The target is holo-[acyl-carrier-protein] synthase from Actinomycetota, in a sequence that may be one domain of the protein. Enzymes of this family attach the phosphopantetheine arm that acyl carrier protein needs in order to work. The binder is a nanobody of 121 residues. Nobody measured binding here: every structure and every effect described below is the output of a prediction model.

Target sequence: MIPVAVGTDVVEVDRIRRALDRTPTLEARVFTSDEIAYCRAAREPWQRFAARWAAKEAVIKCLGGGLPGLDPHGIEVAHLADGAPTVRLSGDVRRRAEERGIERWLVSLSHERTVATATAIALAAM

Starting nanobody sequence: QVQLQESGGGVVGPGGSLRLACAFSGRTSSLADIAWFRQTPGEERDFVAAIILRDGRTSYGDFVEGRFTITRDNAKNTVNLQMNFLKPEDTADYYCAAASISNRGGEYQYWGQGTQVTVSS

The predicted pose of the binder on its target:
Amino acid sequence: MIPVAVGTDVVEVDRIRRALDRTPTLEARVFTSDEIAYCRAAREPWQRFAARWAAKEAVIKCLGGGLPGLDPHGIEVAHLADGAPTVRLSGDVRRRAEERGIERWLVSLSHERTVATATAIALAAM
Amino acid sequence: QVQLQESGGGVVGPGGSLRLACAFSGRTSSLADIAWFRQTPGEERDFVAAIILRDGRTSYGDFVEGRFTITRDNAKNTVNLQMNFLKPEDTADYYCAAASISNRGGEYQYWGQGTQVTVSS
Repeated sequence: MIPVAVGTDVVEVDRIRRALDRTPTLEARVFTSDEIAYCRAAREPWQRFAARWAAKEAVIKCLGGGLPGLDPHGIEVAHLADGAPTVRLSGDVRRRAEERGIERWLVSLSHERTVATATAIALAAM
Repeated sequence: QVQLQESGGGVVGPGGSLRLACAFSGRTSSLADIAWFRQTPGEERDFVAAIILRDGRTSYGDFVEGRFTITRDNAKNTVNLQMNFLKPEDTADYYCAAASISNRGGEYQYWGQGTQVTVSS
């Protein structure tokens, strides 16, 4: 397996909070039901939402960044059995990754009170 | 390019009903959701209702209080707003708006021209 793309994103937590408050459909538009459940389990969910937002943006950058029709809902941040973050792709995003020969993803998410960041690495065979 | 056109506005007495329709056309496969907003002169737009095109989930503004229902007609590329138990304070211009799947900022990029709803006392 070789790395073929890397993406990173940094986002202000309060920007995400304000966007989600201002636009009622945005939460369900961007995040899967499992992601929403995970984020809302925290007393202050905004850091978790912001980190997932950053992860989705990082993956999109790996796939050509800014292309029309890439649905962030199709980029789900999930956890492996050991608790490490991973991403699952669905729909048009999964098809776009397959077209590029991408078979696996490495992701890392981090956040502080005011800032969240994520890095995504796309891996392909040979 | 997406075009939105509202219809169904008009004048009705208190307690009456109206059904608004939003026809959307153009590159509609890239849309994430359709929403209704309303505005009275000199005020900011109020969120009324929205439906996510992928799965049909809906959201409503608090002032709706169960009186309005947003639905999608897949066969006609239309989104309808059934408005029941109308009150004078519902008098406003009603706008249909659409957001792109790729737009993650939460704003709506496409707007119709609006349709007037007047609830006369």

Both chains are numbered sequentially from their first residue, so the nanobody positions do not follow an antibody numbering scheme. The site combines helix and loop surfaces of the target. One part is the loop and helix start around T23, P24, T25, A28 and R29, which offers small side chains, a proline and one strong positive charge. Another is formed by W53 and E57 on a helix with P72 close by, a mostly greasy patch edged with negative charge. Between them lie D71 and H73, which are polar.

In the starting model, all three CDRs of the nanobody took part. In CDR1, D33 formed a salt bridge with target R29 and a hydrogen bond to T25, while A32 also rested against R29. In CDR2, I52 sat against T25 and A28, and R54 reached D71, H73 and the backbone of A28. In CDR3, I101 touched D71, R104 covered W53, E57 and P72 and paired with E57's charge, the backbone of G106 bonded to T23, and Y108 bonded to T25. Framework residue F47 lay against P24. This was the first template.

The first edit was R57H, in CDR2. R57 lay against target A28 and made a hydrogen bond to S33. The edit is expected to help, and H57 became part of the template. H57 kept the contact with A28 but gave up the bond to S33, while the side chain of R54 gained a hydrogen bond to the backbone of target R29. A likely reason is that a smaller side chain with less charge was enough beside an alanine.

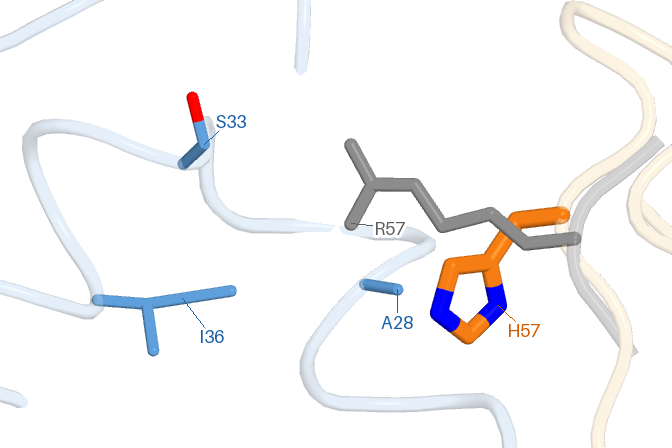
R57H in close-up, with the old side chain in gray, the new one in orange and target residues A28, S33 and I36 in blue. Each close-up shows one of several predicted models, with close polar atoms joined by dashes; some don't hold up in repeat predictions, and the text doesn't count them.

Next came S59A, also in CDR2. S59 stood at the edge of the interface, with only marginal contact to target P24 and T25. The model again expected a benefit, so A59 was carried forward. The new alanine rested firmly against P24. Trading a polar hydroxyl for a plain methyl group probably suited the nonpolar surface of a proline better.

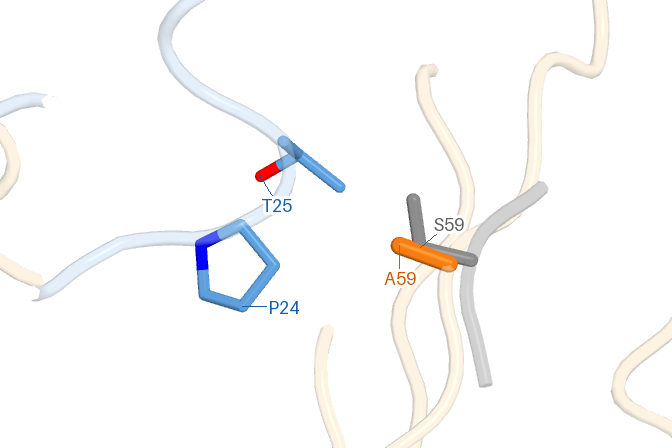
S59A in close-up, with target residues P24 and T25.

The following design had Y108T, in CDR3. Y108 laid its ring against target T23 and hydrogen-bonded to T25. The swap kept a hydroxyl but removed the aromatic ring. It is expected to hurt badly, and the template kept Y108. T108 held no lasting contact with the target. Elsewhere, A50 moved against T25, but R54 lost its bond to the backbone of R29 and A59 came away from P24. The most likely reason is that threonine was too small to replace the tyrosine.

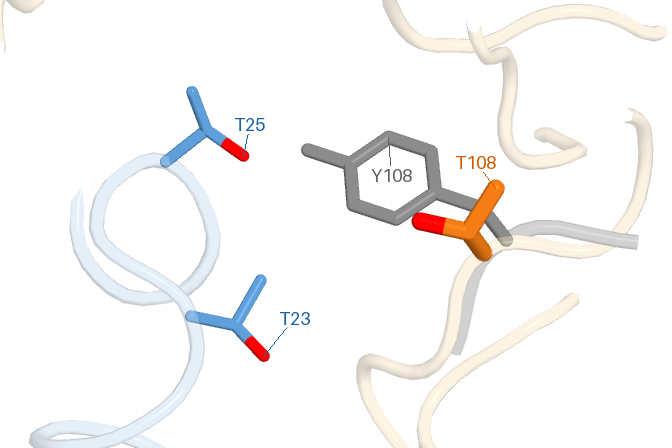
Y108T in close-up, with target residues T23 and T25.

D33E then lengthened an acidic side chain in CDR1. D33 held target R29 through a salt bridge and T25 through a hydrogen bond. Predicted binding was about the same, and the template went on with D33. E33 kept both interactions and added some contact with T25. Since the negative charge facing R29 was preserved, the extra length seems to have mattered little.

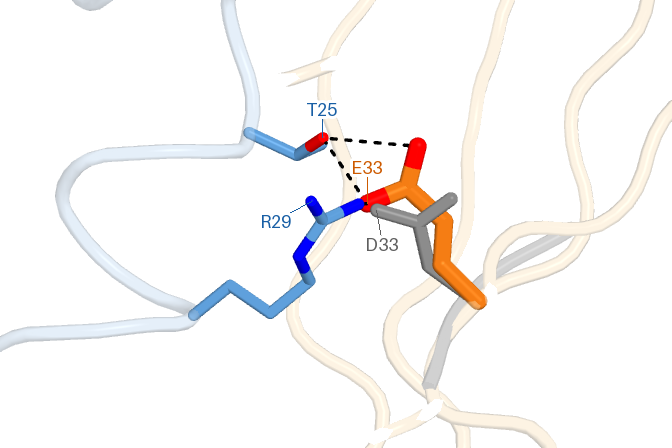
D33E in close-up, with target residues T25 and R29.

R104L changed a long, charged CDR3 residue into a greasy one. R104 lay over target W53 and E57 and formed a salt bridge with E57. This edit, too, is expected to make little difference, so R104 stayed. L104 still covered W53 and E57 and also touched P72, but the salt bridge was gone. Greasy contact with the tryptophan and proline may have made up for the lost charge pair.

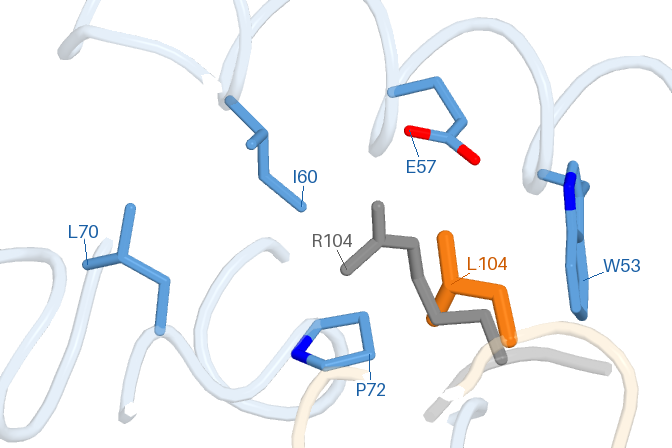
R104L in close-up, with target residues W53, E57, I60, L70 and P72.

One position earlier in the same loop, the next edit was N103L. N103 did little in the template beyond brushing against target R29. The change is expected to help, and L103 joined the template. It settled among V30, W53, K56, E57 and P72, a much larger set of neighbors than the asparagine had. In exchange, R104 lost its contact with W53 and its salt bridge with E57. The likely gain was a nonpolar side chain on a largely nonpolar patch, worth more in the model than the charge pair it displaced.

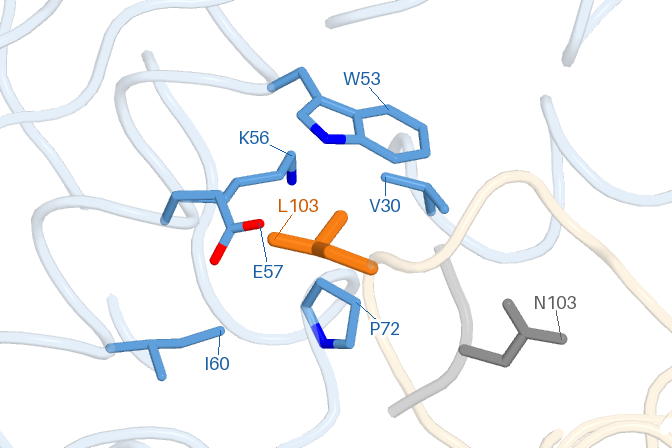
N103L in close-up, with the old binder laid onto the new pose and target residues V30, W53, K56, E57, I60 and P72.

R54T came next, in CDR2. R54 was the busiest residue in the template: its side chain bonded to the backbone of target A28 and R29, formed a salt bridge with D71, and both bonded to and rested against H73. The edit is expected to hurt severely, and R54 was retained. T54 made no durable contact with the target. Threonine is short and uncharged, so it probably could neither span the same ground nor answer the charge of D71.

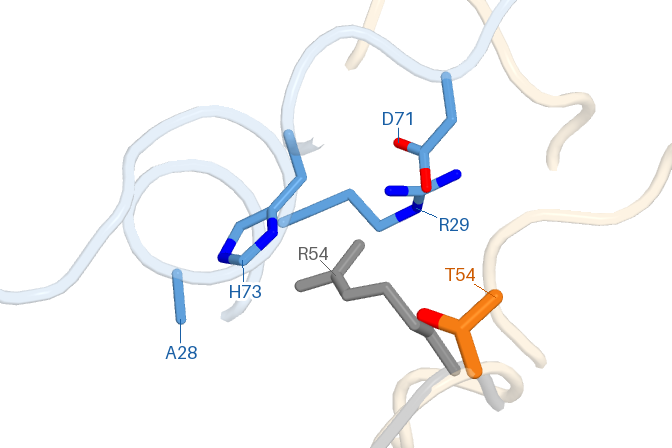
R54T in close-up, with target residues A28, R29, D71 and H73.

The same position was then changed by R54D, which reversed the charge. The contacts at stake were the same, from the backbone of A28 and R29 to D71 and H73. Again a large loss is expected, and the template was unchanged. The model could not place this design on the target with any confidence, so no new contacts can be described. An aspartate facing target D71 would set two negative charges near each other, which is a plausible cause.

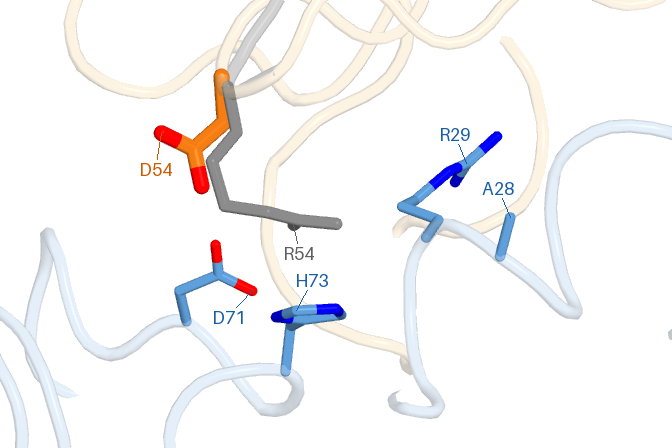
R54D in close-up, with the variant laid onto the earlier design's pose and target residues A28, R29, D71 and H73.

A59W returned to the CDR2 position that had become alanine. A59 rested against target P24, and tryptophan offered a far larger surface there. The design is nonetheless expected to hurt, though less than the R54 changes, and A59 stayed. W59 touched P24, T25 and A28 and bonded to the backbone of P24. D33 also came against T25, and the backbone of G106 bonded to R29, while I52 lost its contact with T25. The contact list grew, so it does not explain the result; one possibility is that so bulky a side chain disturbed its neighbors.

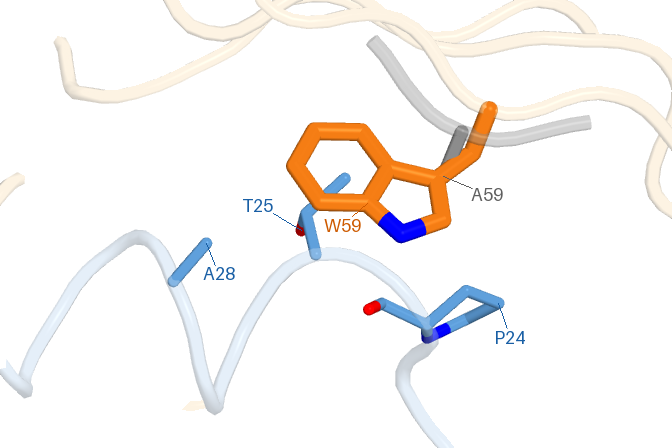
A59W in close-up, with target residues P24, T25 and A28.

D33L revisited CDR1. As before, D33 paired with the charge of target R29 and hydrogen-bonded to T25, and leucine is similar in size but carries no charge. Predicted binding fell sharply, and D33 was kept. The model no longer gave a trustworthy placement, so leucine's own contacts are unknown. Because the glutamate at this position had been tolerated, the loss probably came from removing the negative charge opposite R29.

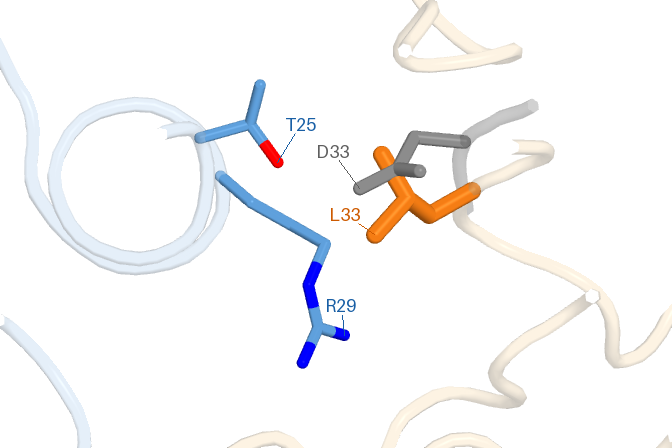
D33L in close-up, with target residues T25 and R29.

G106T put a side chain where CDR3 had none. In the template, the backbone of G106 hydrogen-bonded to target T23. The edit is expected neither to help nor to hurt noticeably, and G106 remained. T106 touched L26 and W53, and its backbone bonded to R29 instead of T23. New side-chain contacts and a changed backbone bond may simply have balanced out.

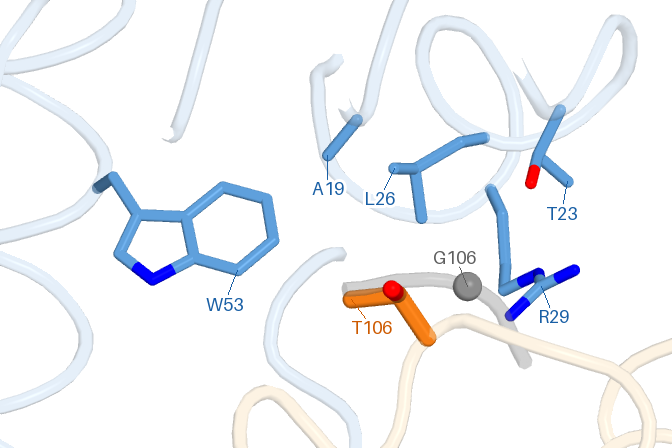
G106T in close-up, with target residues A19, T23, L26, R29 and W53.

Y108K tested the end of CDR3 once more. In the current template, Y108 lay against target T23; its earlier hydrogen bond to T25 was no longer present. Lysine is long like tyrosine, but flexible and positively charged. The edit is expected to hurt greatly, and Y108 stayed in place. The predicted complex lost its confident arrangement, leaving no contacts to compare. Together with the threonine result, this suggests that the aromatic ring itself was needed, not just length or a hydroxyl.

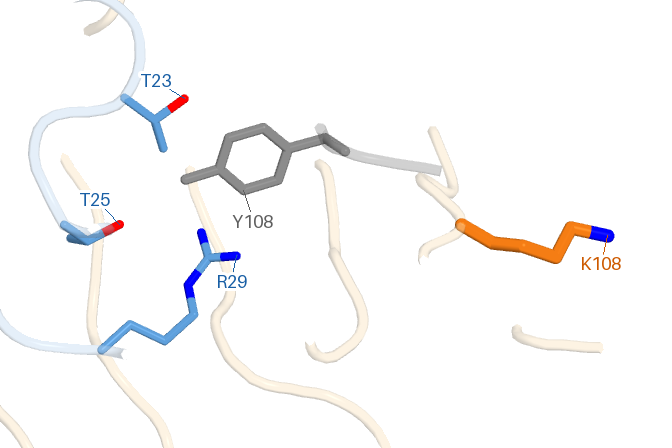
Y108K in close-up, with the variant laid onto the earlier design's pose and target residues T23, T25 and R29.

H57I went back to the first position edited. H57 rested against target A28 and did nothing else there. No real change is expected from the isoleucine, and the template retained H57. I57 kept the same contact with A28. The position seems to accept different side chains of moderate size, so the ring of histidine was probably not essential.

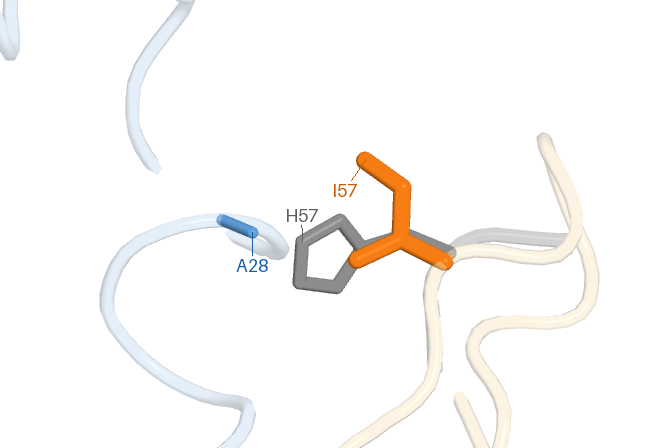
H57I in close-up, with target residue A28.

A50P altered a residue at the start of CDR2. A50 made only a glancing contact with target T25. The proline is expected to hurt badly, and A50 was kept. P50 actually lay more closely against T25, while R54 lost its bond to the backbone of R29. That single loss hardly accounts for so large a drop. Proline restricts the backbone, so a strained or shifted loop is possible, but the contacts do not show it.

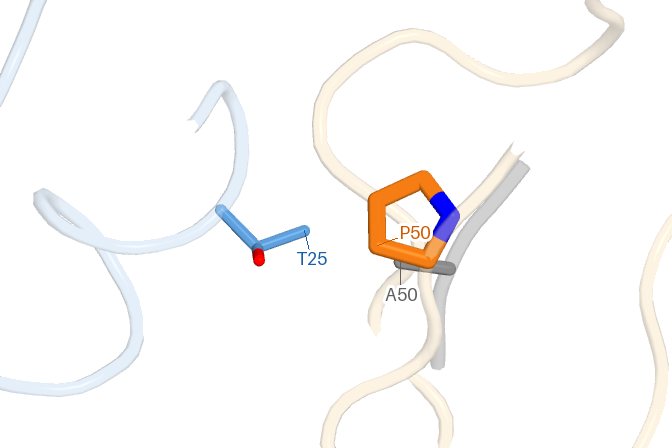
A50P in close-up, with target residue T25.

L103I exchanged one greasy CDR3 side chain for another of the same size but different shape. L103 touched target V30, W53, K56, E57 and P72. Predicted binding was essentially level, and the template kept L103. I103 held W53, K56, E57 and P72, exchanged V30 for I60, and was accompanied by a new bond from the backbone of G105 to R29. The nonpolar character of the residue probably counted for more than its exact branching.

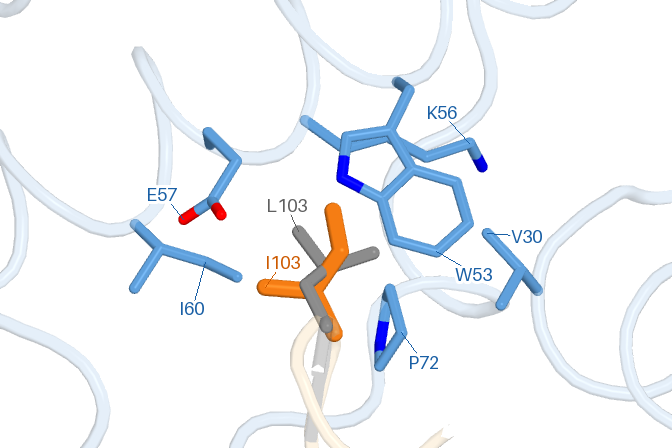
L103I in close-up, with target residues V30, W53, K56, E57, I60 and P72.

The best design overall was therefore the template carrying R57H, S59A and N103L, and it is expected to bind far better than the starting nanobody. Its predicted interface is a confident one.

Final nanobody sequence: QVQLQESGGGVVGPGGSLRLACAFSGRTSSLADIAWFRQTPGEERDFVAAIILRDGHTAYGDFVEGRFTITRDNAKNTVNLQMNFLKPEDTADYYCAAASISLRGGEYQYWGQGTQVTVSS

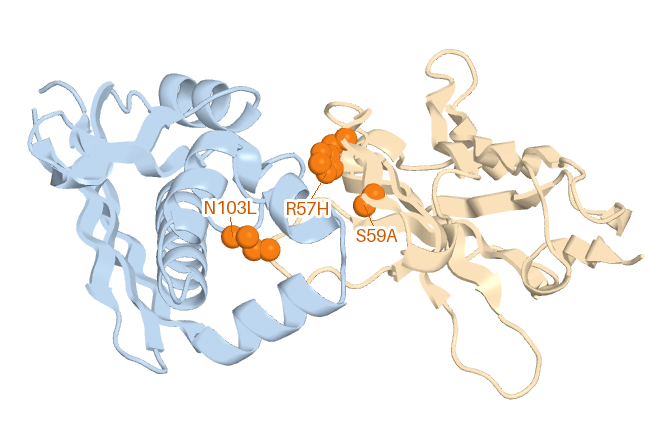
The whole final complex, with the target in pale blue, the binder in pale orange, and the side chains that differ from the start as orange spheres.

Taken together, the predictions favor a binder that meets this target with two well-placed charges and a greasy CDR3. Position 54 needs a long, positive side chain: arginine linked D71, H73 and the helix backbone at A28 and R29, and neither a short neutral residue nor an acidic one could stand in. Position 33 needs a negative charge opposite R29; aspartate and glutamate served about equally, while leucine did not. Position 108 needs an aromatic residue against T23, since threonine and lysine both failed in the model, although only tyrosine was seen to work.

Position 103 is the place for a medium-sized nonpolar side chain over W53 and P72, where leucine and isoleucine looked interchangeable. With that patch filled, the salt bridge from R104 to E57 appears dispensable, and R104L was neutral even before it was filled. Near P24, position 59 favors a small nonpolar residue: alanine looked better than serine, and tryptophan looked worse than alanine despite touching more. Position 57 needs only modest contact with A28, and histidine or isoleucine will do. Position 106 tolerates glycine or threonine.

The edits to avoid are those that remove or reverse the charges at 33 and 54, strip the ring from 108, or put proline at 50, though the reason for that last penalty remains unclear. A longer contact list was no guarantee of better predicted binding, as A59W showed. All of this still awaits a test at the bench.